Target: human BTB/POZ domain-containing protein 19 (BTBD19).

Target sequence: MEPLGLVVHGKAEPFSAALRSLVNNPRYSDVCFVVGQERQEVFAHRCLLACRCNFFQRLLGTEPGPGVPSPVVLSTVPTEAFLAVLEFLYTNSVKLYRHSVLEVLTAAVEYGLEELRELCLQFVVKVLDVDLVCEALQVAVTFGLGQLQERCVAFIEAHSQEALRTRGFLELSAAALLPLLRSDKLCVDEAELVRAARSWARVGAAVLERPVAEVAAPVVKELRLALLAPAELSALEEQNRQEPLIPVEQIVEAWKCHALRRGDEARGAPCRRRRGTLPREHHRFLDLSFK

Starting minibinder sequence: STIVFIKIWAWKHSPSRIIAFAWEMAREYAEEGQEIWIRIYGGSPDMLREILEALKELLEKAGLKVEVEIKDGTIYIDARE

This is the structural model for those sequences.
Amino acid sequence: MEPLGLVVHGKAEPFSAALRSLVNNPRYSDVCFVVGQERQEVFAHRCLLACRCNFFQRLLGTEPGPGVPSPVVLSTVPTEAFLAVLEFLYTNSVKLYRHSVLEVLTAAVEYGLEELRELCLQFVVKVLDVDLVCEALQVAVTFGLGQLQERCVAFIEAHSQEALRTRGFLELSAAALLPLLRSDKLCVDEAELVRAARSWARVGAAVLERPVAEVAAPVVKELRLALLAPAELSALEEQNRQEPLIPVEQIVEAWKCHALRRGDEARGAPCRRRRGTLPREHHRFLDLSFK
Amino acid sequence: STIVFIKIWAWKHSPSRIIAFAWEMAREYAEEGQEIWIRIYGGSPDMLREILEALKELLEKAGLKVEVEIKDGTIYIDARE
Repeated sequence: MEPLGLVVHGKAEPFSAALRSLVNNPRYSDVCFVVGQERQEVFAHRCLLACRCNFFQRLLGTEPGPGVPSPVVLSTVPTEAFLAVLEFLYTNSVKLYRHSVLEVLTAAVEYGLEELRELCLQFVVKVLDVDLVCEALQVAVTFGLGQLQERCVAFIEAHSQEALRTRGFLELSAAALLPLLRSDKLCVDEAELVRAARSWARVGAAVLERPVAEVAAPVVKELRLALLAPAELSALEEQNRQEPLIPVEQIVEAWKCHALRRGDEARGAPCRRRRGTLPREHHRFLDLSFK
Repeated sequence: STIVFIKIWAWKHSPSRIIAFAWEMAREYAEEGQEIWIRIYGGSPDMLREILEALKELLEKAGLKVEVEIKDGTIYIDARE
């Protein structure tokens, strides 16, 4: 016979409040973090971090040497996001804000905090808007967060022209841009999409210190040049001569579609319309090819 | 010992700027007994290999034992005495 016993519980809020008072509190602290580009000092307690988080267990597993312990440097996490992580680790709860949630999500993924990651994902979806969606897409693609990626792509498909004009769009990696350019559901005409891709590549060229054509190379095949009218394609050739973006071979393929009055039936993508594709006279012949 | 965790978004910087920044951060905090953890997210495969080779060489020349991996578009570098 097991002894009779009853699990009893104290009030959760006073317990949580006591632990919250230790967040960034030098009292009883045994580790100091230097956080972000401003090198902000943040005091913490090894036992709480290590028992709640395997990443910190490994990070803090090195014994301090004799004397004053050296701080732990976390070079680029913003202080606000790091404090949110600590609050969650200490109290099992945290207040999330639209301005910082992507940084908290990033930290949760990096530190292997699966529950915090899921809570952040749910919050990002609730606060998603045209000014946040591209940055959220970038985080999703970077960390392989498939459900968030699908929600971001769907949002951009529904708000295509607004989203393509944001700073977040211009700052996307090539890997994050590819899912957008592959979408048949974009509500934007191909002529505008080519202009957006050029703007994107110019920003990337400046940032990466590489030619526009090199930056664009991973993504330009997803541009559906056969959808452009002959005058638009001719204008593109002139722009391409002055600032190369698209390999000449791809432009030649588009001209072949016009001249031969057929799409790439075996491939489908280079001639397939998007939801936002504006009609052109020659599309009549391309439609016959798709059918 | 000091632990230095360095995070860089690869698509936001040229390879040479990434290499220089990661090296300067590591060198600034490098001391006998240091552990350095570098995570570089989200570059093209060729770009990531270029960065990895350069940083591994610099860290090894500084006398550190370096473990490296590229996984899922991310460079993982762990270096210690």

All structures and binding outcomes here were computed rather than measured.

## Candidate 1: Y29I

Y29I left the predicted affinity about unchanged. In the binder's first helix, Tyr29 had rested against target Val73, whereas the shorter isoleucine made no lasting contact. The salt bridge from binder Glu28 to target Arg39 also disappeared, as did a hydrogen bond from the binder's Phe5 backbone to target Ser75. These contacts appeared to be dispensable here. The starting design remained the parent sequence.

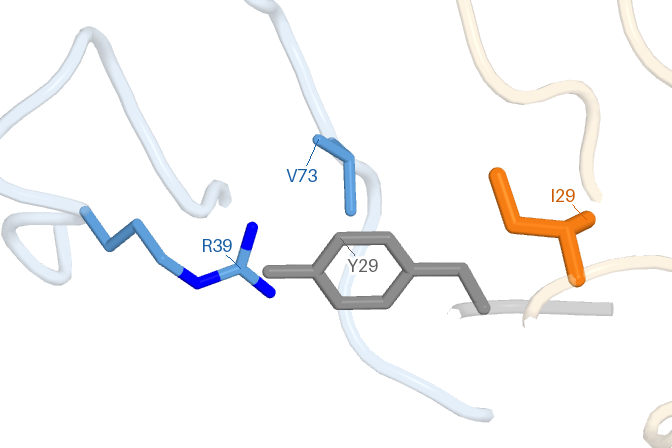
Y29I beside target Arg39 and Val73, with the old side chain in gray, the new one in orange and target residues in blue. Dashes in these pictures mark polar contacts in a single prediction; the text follows the consensus of the predictions, so the two can differ.

## Candidate 2: S16Y

The mutation was S16Y, and the predicted verdict was destabilizing for binding. Ser16, in the binder's first helix, had only grazed target Glu209, and tyrosine found no steady partner. Although binder Arg17 gained a salt bridge to Glu209, binder Phe5 lost its packing against target Phe55 and Leu74. The bulky ring may have shifted the binder at the expense of that hydrophobic contact. It was not kept.

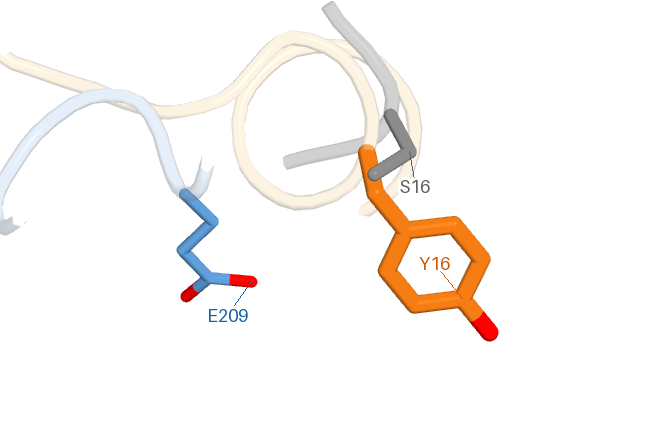
S16Y shown with target Glu209.

## Candidate 3: S16D

Versus the parent sequence, S16D was predicted to bind about equally well. The short acidic side chain made no steady contact with the target. Elsewhere, binder Met25 settled against target Ser75, while binder Lys7 lost its backbone hydrogen bond to that serine and its packing on target Glu110. Gains and losses may have roughly cancelled, and the parent sequence stayed.

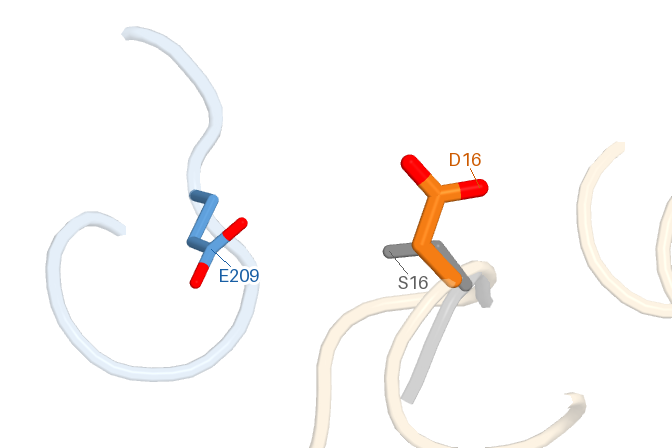
S16D shown with target Glu209.

## Candidate 4: S16E

S16E raised the predicted affinity slightly. Glutamate, one methylene longer than aspartate, formed a salt bridge with Arg210 in a target loop, and binder Arg17 paired with target Glu209. The extra reach probably explained the difference between the two acids. Glu16 also lay near the like charge of Glu209, and binder Ser14 lost its hydrogen bond to that residue, which may have limited the benefit. S16E was carried into the parent sequence.

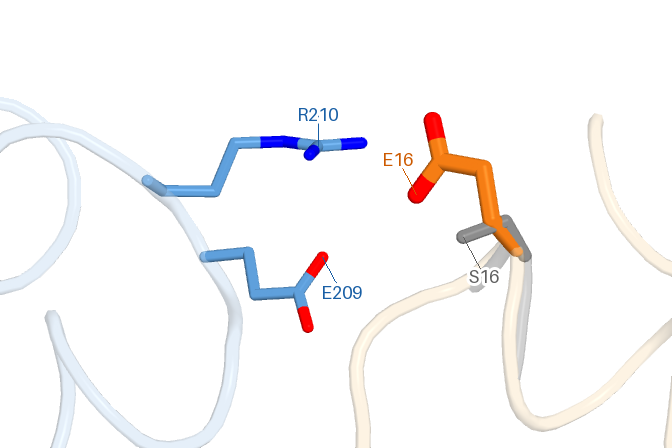
S16E shown with target Glu209 and Arg210.

## Candidate 5: D78L

For D78L, the computed verdict was neutral for binding. Position 78 lay on the binder's fourth strand, where neither aspartate nor leucine held a contact with the target. Small shifts appeared elsewhere, including new packing of binder Ile3 on target Val72, but they brought no net advantage. The mutation was left out.

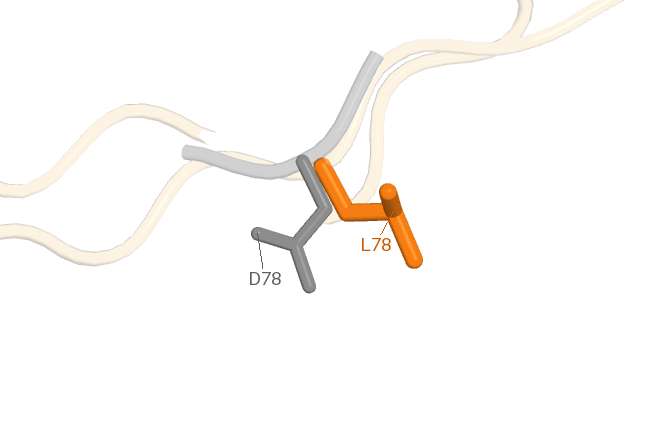
D78L, with no target residue near enough to be drawn.

## Candidate 6: D78K

Compared with the parent sequence, D78K bound about as well in the prediction. Lysine did not engage the target either, though binder Arg39 gained a hydrogen bond to the backbone of target Glu110. With acidic, hydrophobic and basic side chains faring alike, position 78 seemed to matter little to the interface. Asp78 was retained.

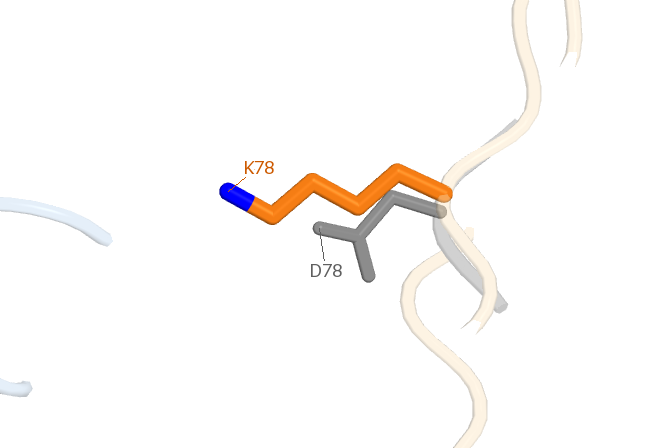
D78K, with no target residue near enough to be drawn.

## Candidate 7: W37F

W37F increased the binder's predicted affinity. On the binder's second strand, Trp37 had lain against target Phe55 and Leu59, and the smaller phenylalanine kept only Leu59. However, binder Ile3 gained packing on target Val72 and a backbone hydrogen bond with target Pro71, while the binder's Ser1 backbone bonded to target Ser70. A smaller ring may have let the start of the first strand sit closer to the target. W37F joined S16E in the parent sequence.

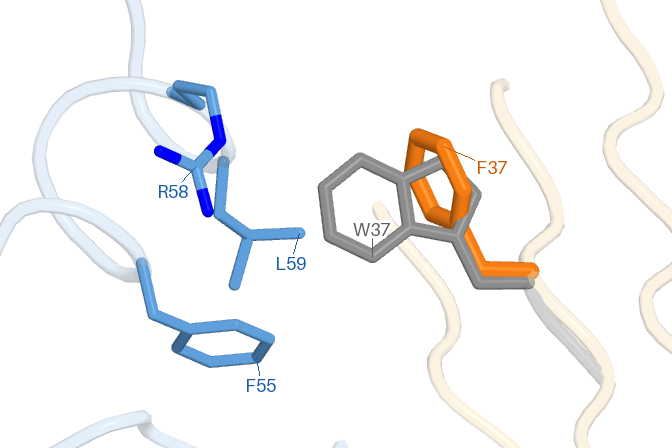
W37F shown with target Phe55, Arg58 and Leu59.

## Candidate 8: Q34K

The mutation Q34K was predicted to be strongly destabilizing for binding. Gln34, in a binder loop, had made no steady contact, and lysine only brushed target Ser70, Pro71 and Val73. The Ser1 and Ile3 contacts that had arrived with W37F were lost, although binder Thr2 picked up Ser70 and Pro71. An unpaired charge beside this uncharged patch was plausibly costly, but the contacts did not fully explain so large a drop. The parent sequence stood.

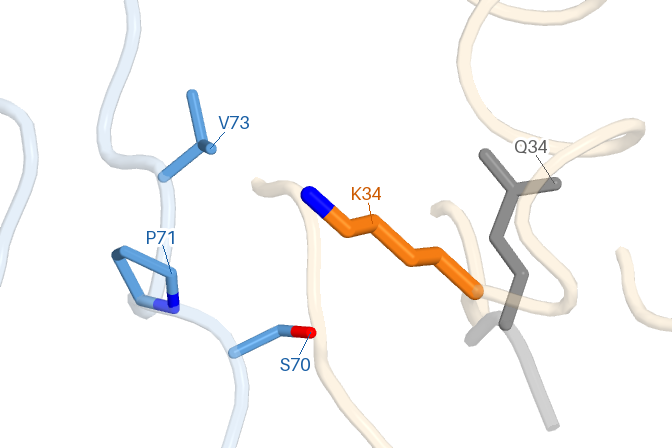
Q34K shown with target Ser70, Pro71 and Val73.

## Candidate 9: I3L+Q34H

Versus the parent sequence, I3L+Q34H was predicted to bind worse. On the binder's first strand, Leu3 preserved the packing on target Leu59 and Val72 but lost the backbone hydrogen bond with target Pro71. His34, like glutamine, had no lasting partner. Hydrogen bonds from binder Lys7 to target Thr76 and from binder Trp11 to target Glu171 also went. Beta-branched isoleucine may have suited the strand better, but neither mutation was tested alone. Both were dropped.

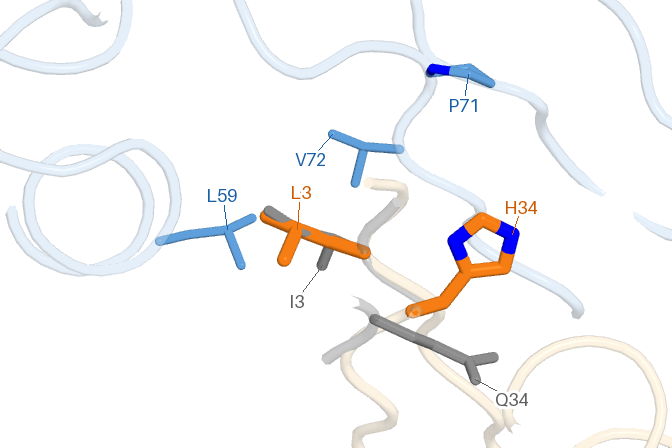
I3L+Q34H shown with target Leu59, Pro71 and Val72.

## Candidate 10: K7Y+R17H

K7Y+R17H lowered the predicted affinity sharply. In the parent sequence, Lys7 on the first strand had formed a salt bridge with target Glu110, and Arg17 on the first helix another with target Glu209. The candidate could not be placed reliably on the target, so its contacts were unknown. Removing two positive charges that faced acidic residues was a likely cause, though their shares could not be separated. Neither mutation was kept.

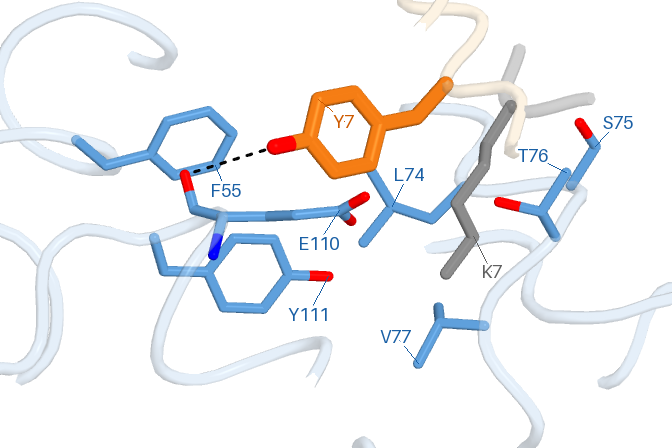
K7Y shown with target Phe55, Leu74, Ser75, Thr76, Val77, Glu110 and Tyr111.

## Candidate 11: K7R+Q34Y

For K7R+Q34Y, the predicted verdict was strongly stabilizing for binding. Arg7 kept lysine's salt bridge to target Glu110, added one to target Glu103, packed against target Val77 and hydrogen-bonded to target Thr76. Its broad guanidinium group was apparently well suited to spanning the two carboxylates. Where glutamine had made no steady contact, Tyr34 leaned on target Ser70 and bonded to the backbone of target Pro71.

Binder Thr2 also took over from Ser1 at target Ser70, while the bond from binder Ile3 to Pro71 and the bridge from binder Glu28 to target Arg39 were lost. Both new side chains gained contacts, so neither could be credited alone. Both entered the parent sequence.

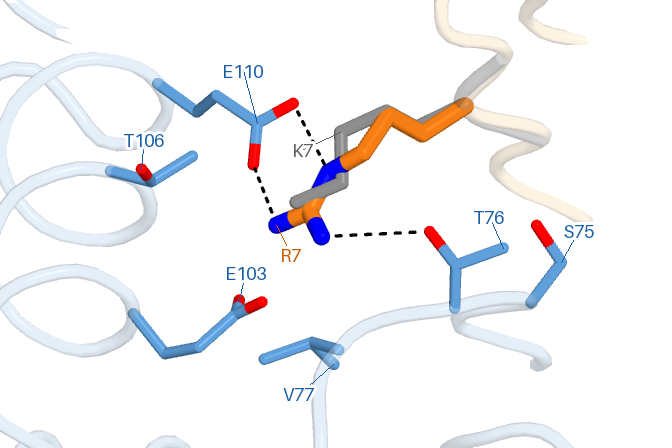
K7R shown with target Ser75, Thr76, Val77, Glu103, Thr106 and Glu110.

## Candidate 12: W11S

Against the parent sequence, W11S was expected to bind far worse. From a binder loop, Trp11 had packed against target Gln138, Thr142 and Ser173 and hydrogen-bonded to the backbone of target Glu171. With serine, no trustworthy placement of the binder emerged. This suggested that the indole was an anchor, offering a broad surface that a small hydroxyl side chain could not replace. Trp11 stayed.

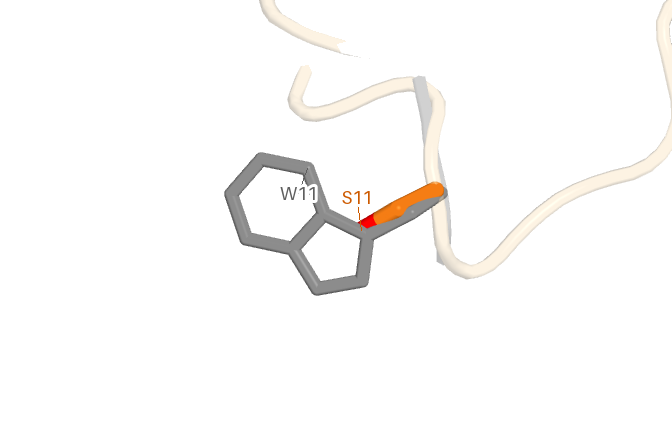
W11S, with the old binder laid onto the new pose and no target residue near enough to be drawn.

## Candidate 13: K12V+Y29W

K12V+Y29W reduced the modelled affinity. Val12, in a binder loop, skimmed target Val207 just as lysine had, and Trp29 rested on target Val73 as tyrosine had. Farther away, binder Phe5 lost its packing on target Phe55, and binder Arg7 its backbone hydrogen bond to target Ser75, although binder Glu28 regained its salt bridge. The local contacts did not explain the decline or show which mutation caused it. The pair was set aside.

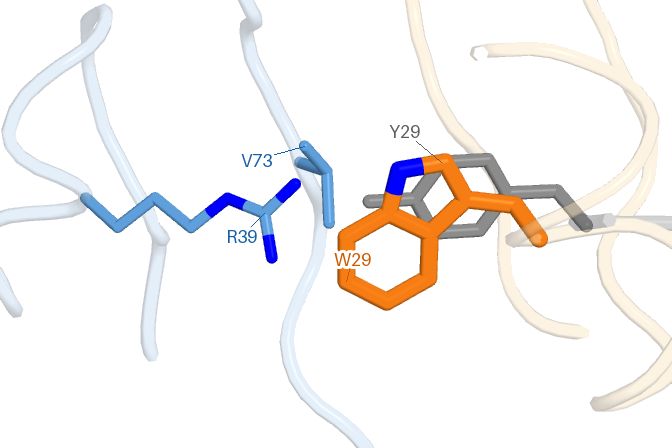
Y29W shown with target Arg39 and Val73.

## Candidate 14: M25S

The mutation M25S was computed to be destabilizing for binding. Met25, in the binder's first helix, had lightly touched target Ser75, and serine made no steady contact. Binder Arg7 also lost its hydrogen bonds to target Ser75 and Thr76, despite some new packing. Methionine may have supported the first strand more than its slight target contact implied. The parent sequence was unchanged.

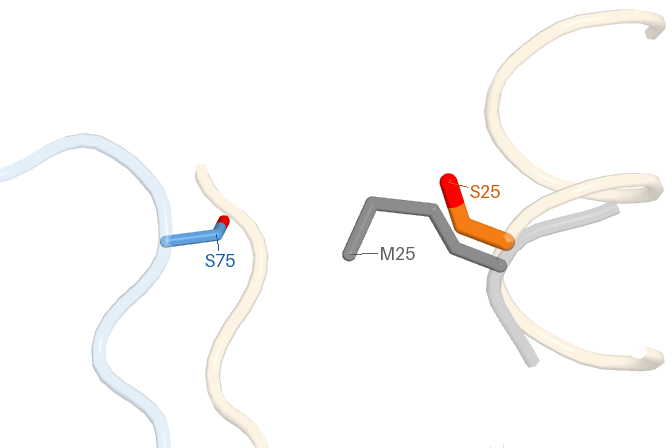
M25S shown with target Ser75.

## The best design

The best design was candidate 11, which carried S16E+W37F+K7R+Q34Y. It was predicted to bind far better than the starting design, and its interface was modelled with confidence.

Final sequence: STIVFIRIWAWKHSPERIIAFAWEMAREYAEEGYEIFIRIYGGSPDMLREILEALKELLEKAGLKVEVEIKDGTIYIDARE

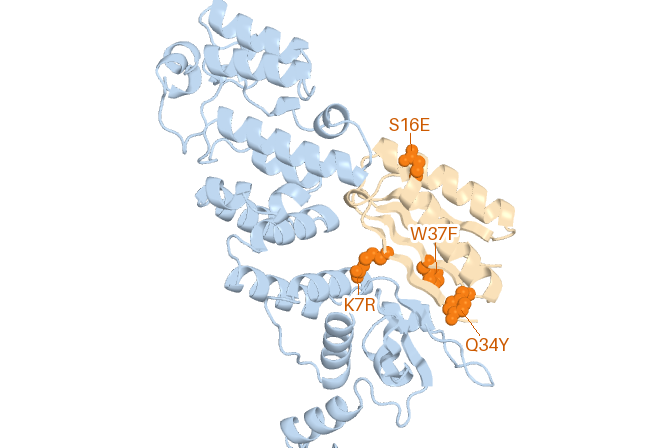
The whole final complex, with the target in pale blue, the binder in pale orange and the side chains that differ from the start as orange spheres.

## What BTBD19 wants from a binder

The predictions favored a first strand that paired its backbone with target Val73 and Ser75 and presented hydrophobic side chains. Binder Ile3, Val4 and Phe5 covered target Phe55, Leu59 and Val72 to Leu74, and nearby at position 37, phenylalanine was preferred to tryptophan. Farther along, binder Trp9 and Tyr41 lay against target Phe143, though neither was varied, and position 11 appeared to need a large side chain such as tryptophan.

They also favored long, complementary charges: binder Arg7 for target Glu103 and Glu110, binder Arg17 for target Glu209 and, for a slight gain, binder Glu16 for target Arg210. Binder Tyr34, beside target Ser70 and Pro71, was favored in combination with Arg7.

The predictions argued against serine at binder positions 11 or 25, tyrosine at 16, lysine at 34, and removing the positive charges at 7 and 17 together. I3L+Q34H and K12V+Y29W were disfavored as pairs. Position 29 tolerated isoleucine, and position 78 accepted both replacements tried.